Mutations in a minibinder against an NADH-dependent flavin reductase

Target, an NADH-dependent flavin reductase from the Terrabacteria group: MIDPREFRNTLGRFASGITIVSTVQEGEVHGMTANGFVSVSLDPPLVLVSIDHKTRMHQILPQTKTYGISILMHDQQQVSQHFAGRPQESTPEFFWHNDIPLIQDSLAYIVCDVVDEHPAGDHTLYIGRVNWISYREEEPLIFYGGKYRSLTKLEV

Starting binder, 71 residues: AIRFKIDNDEVLEAIYEKFENGIDEEDKEDSEFTVDGNDVKIYANFSNMDLFLELLDKYGIDPILDGNIFI

The two are predicted to dock like this:
Amino acid sequence: MIDPREFRNTLGRFASGITIVSTVQEGEVHGMTANGFVSVSLDPPLVLVSIDHKTRMHQILPQTKTYGISILMHDQQQVSQHFAGRPQESTPEFFWHNDIPLIQDSLAYIVCDVVDEHPAGDHTLYIGRVNWISYREEEPLIFYGGKYRSLTKLEV
Amino acid sequence: AIRFKIDNDEVLEAIYEKFENGIDEEDKEDSEFTVDGNDVKIYANFSNMDLFLELLDKYGIDPILDGNIFI
């Protein structure tokens, strides 16, 4: 049997970026912080997000059938904390692409339609077919070992 | 964050004691325990989430999660 705390610590050795998964239901923006994001395919262009069954997002995505991904910039730790349930003094700003909300000033954006849902234990994998992307040449917010980090350039 | 409702003071106290005594000191600054009436919110880093998820399951409490970092 694998101890869940040890499993999470093991997974935490795999440094990742951070995303905000976002959608709109009944005129209301819903967002959540996630790093269970994977590039799946180039042709067709597919991504996935792994969403815990205990989240509001799991109840919402089957209805909205769309989601946006905002890949966070190095200076957006407060945005990540906000959508992980730690209130911040300021509310994150959104912009919209074809009625899909995205987090303003992020590093990169992906908008997609949900084309498949695969239950996988206590999560569901929401496969998204990508219909829009945008990015800029900047540094990401990093998550490693349960802490927010920034990139350090390798010296040669 | 882990969100749940509770109206049992003994169970709430037990959960609070796990928050105070079960989280490594290094992680305390990145953690929050909030009570508003019967609404409770626990914000903890990913390595401490299972302490609370297991405890809540033991008491038959079905929480809502705000985030999904590392599963």

The target site combined a largely nonpolar patch (Phe7, Leu11, Ile18, Ala34, Phe143), exposed backbone (Thr33, Asn35, Ala84, Gly85) and many basic side chains (Arg5, Arg8, Lys54, Arg56, Arg86, Lys147). The binder engaged it mainly through helix 2, its strands and its C-terminal loop. All structures and effects were computed, and none was confirmed experimentally.

Each round mutated the template, meaning the best binder so far, and was compared with it. Mutations were carried forward only where stated.

1. M49R/I69L was predicted to leave binding essentially unchanged. In the C-terminal loop, Leu69 kept isoleucine's contacts with target Thr33, Asn35 and Phe143 and also reached target Ile18, Ala34 and Tyr148. In helix 2, Arg49 put a positive charge beside target Arg8, and binder Asp24 lost its salt bridge to target Arg5. These costs may have offset the fuller packing.

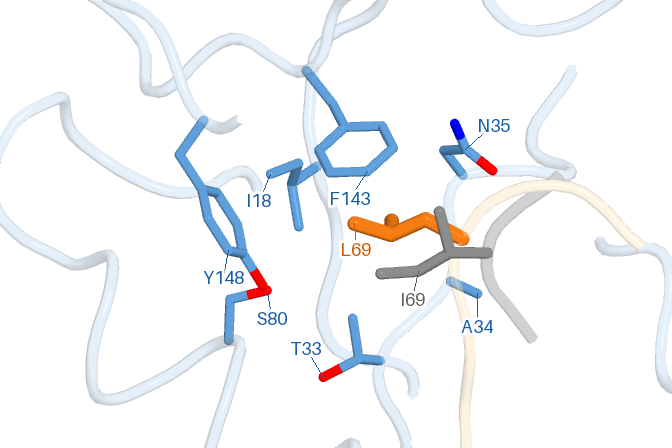
I69L amid target Ile18, Phe143 and Tyr148, with the old side chain gray, the new one orange and target residues blue. Dashes in these pictures mark polar contacts in a single prediction; the text counts only contacts that most of the models share.

2. E26Q/E32Q/D66F was predicted to diminish binding sharply. Gln32, in strand 2, exchanged a salt bridge with target Arg86 for contact with target Pro87. Loop residue Phe66 still touched target Gly85 but gave up aspartate's pairing with target Arg56. Position 26 had no stable contact either way, so the lost charge pairs were the likely cause.

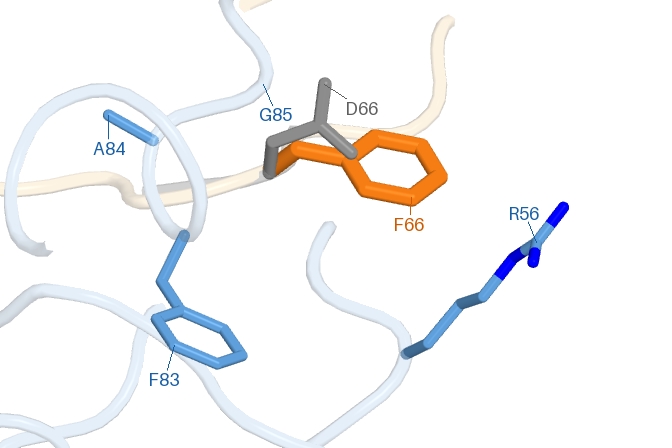
D66F beside target Arg56, Ala84 and Gly85.

3. L53E/P63Y made little difference to predicted binding. Glu53 in helix 2 formed a salt bridge with target Arg8, and loop residue Tyr63 lay against target Lys54, both replacing marginal contacts. Binder Asp24 and Ser47 lost their bonds to target Arg5, possibly cancelling the gains.

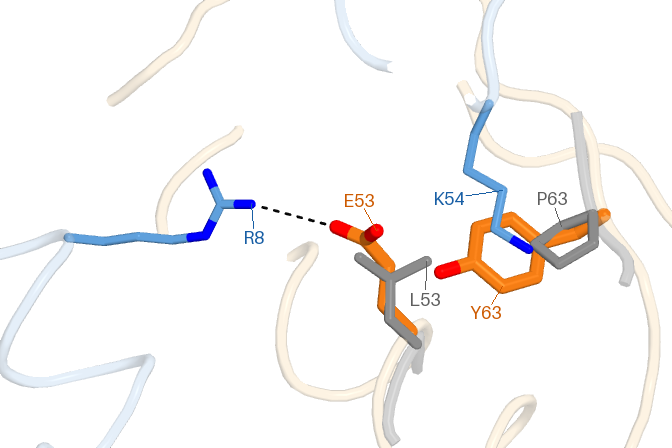
L53E and P63Y with target Arg8 and Lys54.

4. N48D/E54K/D66F was predicted to diminish binding. In helix 2, Asp48 gained a salt bridge to target Arg5, while position 54 stayed off the interface. Phe66 again removed the pairing with target Arg56. Both rounds containing D66F fared poorly, suggesting that the aspartate mattered, although it was never changed alone.

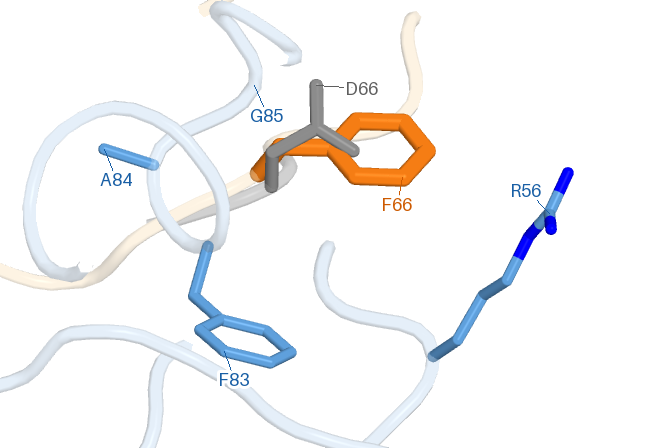
D66F near target Arg56, Phe83 and Gly85.

5. N48F/P63Y/I69L was predicted to boost binding, and this design became the template. Phe48 rested against target Arg5, which asparagine had only grazed. Tyr63 met target Lys54, Leu69 again spread across the nonpolar patch, and binder Asn45 gained a hydrogen bond to the backbone of target Gly146. Aromatic rings can lie along long basic side chains, but no single mutation could be credited.

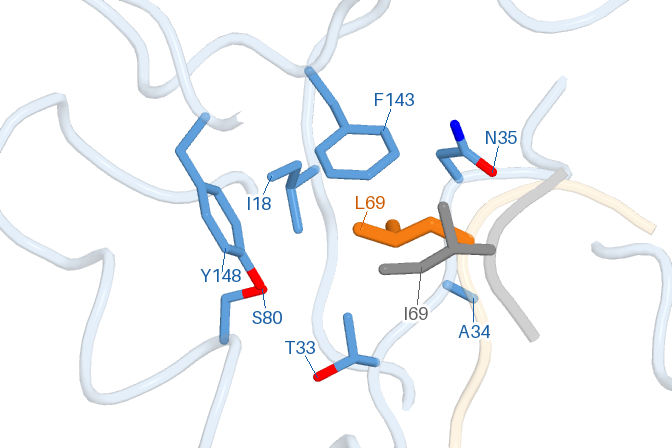
I69L among target Ile18, Ala34, Phe143 and Tyr148.

6. With Y63P/F70I, predicted binding stayed about level. Restoring proline loosened contact with target Lys54, which paired with binder Asp62 instead. Near the C-terminus, Ile70 lost target Gly12 and gained target Arg8, while retaining contact with target Leu11 and Phe143 and a backbone hydrogen bond to target Asn35. Neither aromatic ring appeared essential.

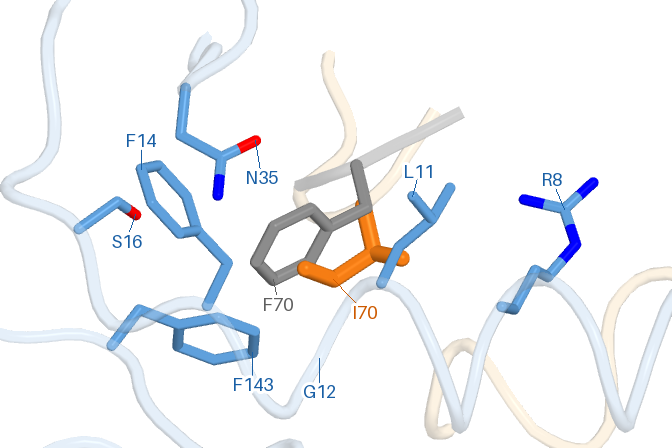
F70I near target Arg8, Leu11, Asn35 and Phe143.

7. A1L/N45E was predicted to diminish binding greatly. At the N-terminus, Leu1 reproduced alanine's contacts with target Ala84 and Gly85. Loop residue Glu45 lost the hydrogen bond to target Gly146, plausibly because a carboxylate cannot donate one as an amide can. Binder Glu29, Lys41 and Tyr43 also lost contacts along target Ala84 to Arg86, so either mutation could have contributed.

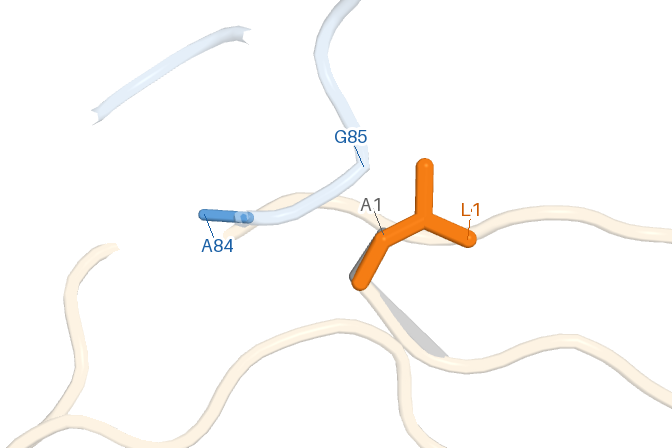
A1L beside target Ala84 and Gly85.

8. For D30Y/S31Q/K41Y, the prediction was strongly diminished binding. Loop positions 30 and 31 made little contact before or after. In strand 3, Tyr41 leaned on target Pro87 in place of lysine's hydrogen bond to the backbone of target Gly85. Binder Tyr43, Asn45 and Phe46 also shed contacts, suggesting a wider disturbance of the fit.

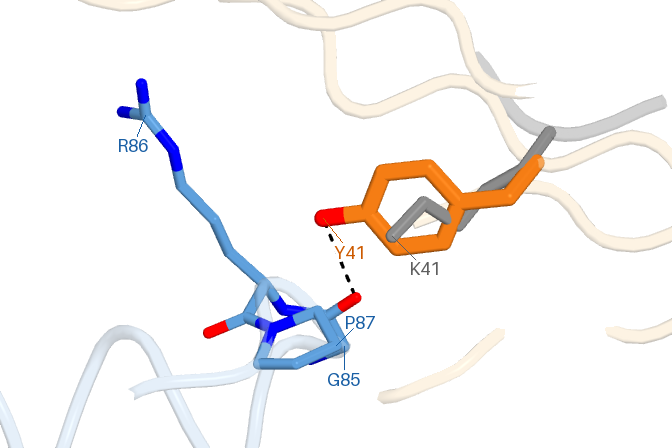
K41Y with target Gly85, Arg86 and Pro87.

9. D50N/L69E was predicted to diminish binding severely. Asn50, in helix 2, reduced a salt bridge with target Arg8 to a hydrogen bond. Glu69 forfeited leucine's packing, including that with target Ile18 and Phe143. Removing a complementary charge and placing a carboxylate at a nonpolar patch were both plausible penalties.

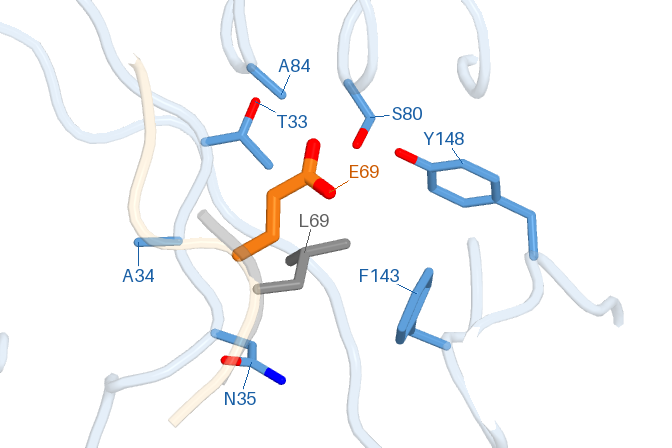
L69E near target Thr33, Ala34, Asn35 and Phe143.

10. F46Y/S47L, both in helix 2, was predicted to boost binding and was carried into the template. Tyr46 kept phenylalanine's contacts with target Arg8, Phe143 and Gly146, though not Gly145. Leu47 traded a backbone hydrogen bond to target Arg5 for packing against target Arg8 and Asn9. The larger side chain may have helped by covering more of the target helix.

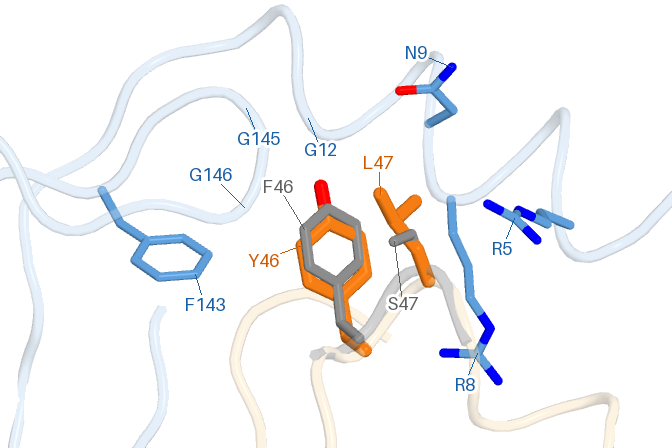
F46Y and S47L with target Arg8, Asn9 and Phe143.

11. Y46F/L47E/F48N diminished predicted binding. Phe46 touched the same residues as tyrosine, but Glu47 lost the packing against target Arg8 and Asn9, and Asn48 scarcely reached target Arg5. Despite the nearby positive charges, these two positions seemed better served by nonpolar bulk.

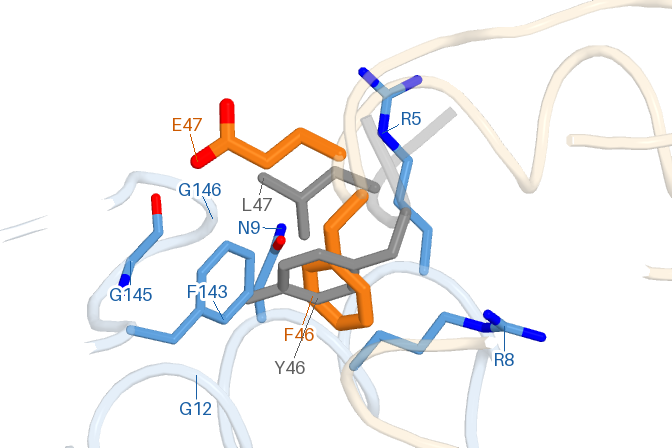
Y46F and L47E with target Arg5, Arg8 and Asn9.

12. D30W/D50W was predicted to diminish binding. Trp30 gained a backbone hydrogen bond to target Arg86, but Trp50 lost aspartate's contact with target Pro4 and its salt bridge to target Arg8. Binder Glu32 also lost its pairing with target Arg86. Together with round 9, this pointed to a preference for aspartate at position 50.

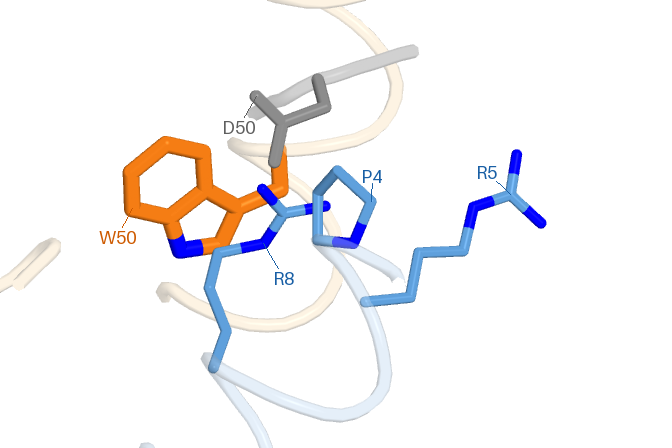
D50W near target Pro4, Arg5 and Arg8.

13. D27N/L65A/F70G had no appreciable effect on predicted binding. Loop residue Asn27 replaced a salt bridge to target Lys147 with a hydrogen bond, while binder Glu26 took over the charge pairing. Ala65 kept its packing and backbone bond with target Lys54. Gly70 lost all of phenylalanine's packing yet held the backbone bond to target Asn35, suggesting that the main chain mattered most at both positions.

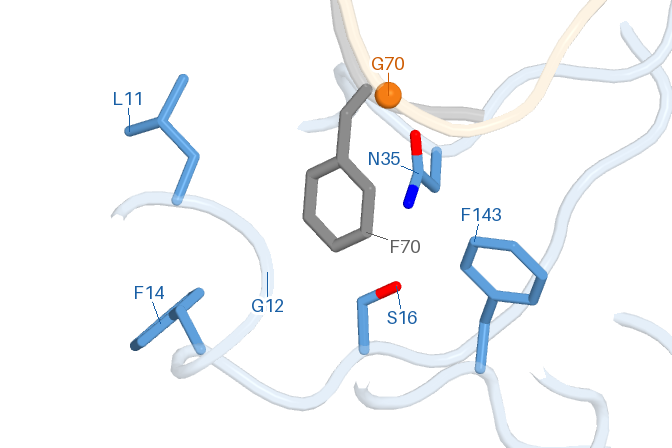
F70G beside target Leu11, Asn35 and Phe143.

14. F70G/I71V was predicted to boost binding, giving a new template. Gly70 again kept only its backbone bond. The terminal Val71 retained isoleucine's contacts with target Phe7, Arg8 and Leu11 but left target His123. These losses did not explain the gain. Smaller residues may have let the binder settle, since binder Asp30, Asn45 and Tyr46 added contacts with target Arg86, Gly146 and Arg8, respectively.

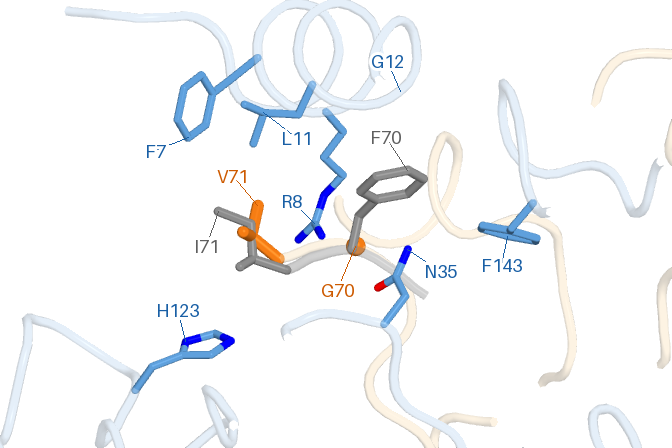
F70G and I71V with target Phe7, Leu11, Asn35 and His123.

15. K28L/E32V/M49R was predicted to diminish binding steeply. Loop position 28 remained without a stable contact. Val32 touched target Arg86 and Pro87 but could not form glutamate's salt bridge, and Arg49 again approached target Arg8. Because M49R had been tolerated in round 1 and Glu32 was also lost in round 2, E32V was the likeliest cause.

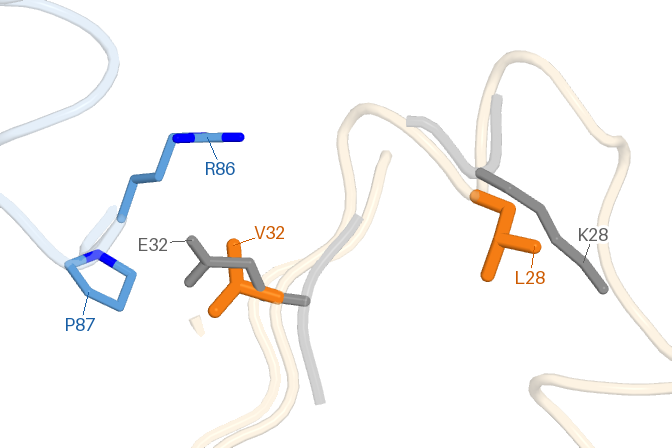
E32V and K28L with target Arg86 and Pro87.

16. Under D30S/E54R/N68E, binding was predicted to diminish. Ser30 preserved the backbone bond to target Arg86, and Arg54 made no lasting contact. In the C-terminal loop, Glu68 kept asparagine's hydrogen bonds with target Thr33, Asn35, Asp52 and His123, but brought a negative charge next to that aspartate. Repulsion at this acidic spot probably contributed.

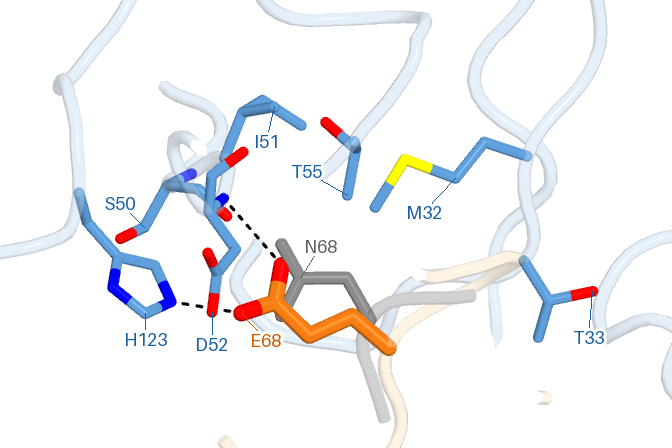
N68E among target Met32, Thr33, Asp52 and His123.

The best design came from round 14 and was predicted to bind far better than the start. It carried F46Y/S47L/N48F/P63Y/I69L/F70G/I71V.

Final binder: AIRFKIDNDEVLEAIYEKFENGIDEEDKEDSEFTVDGNDVKIYANYLFMDLFLELLDKYGIDYILDGNLGV

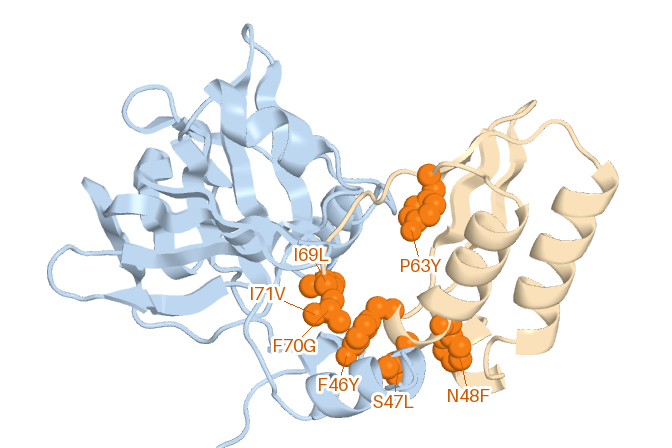
The final complex, with the target pale blue, the binder pale orange and side chains that differ from the start as orange spheres.

Because mutations came in groups, the preferences of individual positions remained inferences. In binder helix 2, the predictions favored an aromatic residue at 46 and bulky nonpolar residues at 47 and 48, lying against target Arg5, Arg8 and Asn9. In the C-terminal loop, they favored a neutral amide at 68, leucine at 69 and a compact ending of Gly70 and Val71. Positions 65 and 70 tolerated small side chains while their backbone hydrogen bonds persisted.

Around this packing, the predictions favored acids at binder positions 32, 50 and 66, paired with target Arg86, Arg8 and Arg56, and hydrogen-bond donors at 41 and 45 facing the target backbone. They argued against removing those acids or donors, and against adding acids indiscriminately: although the site was rich in positive charge, designs with glutamate at 45, 47, 68 or 69 were all predicted to bind less well.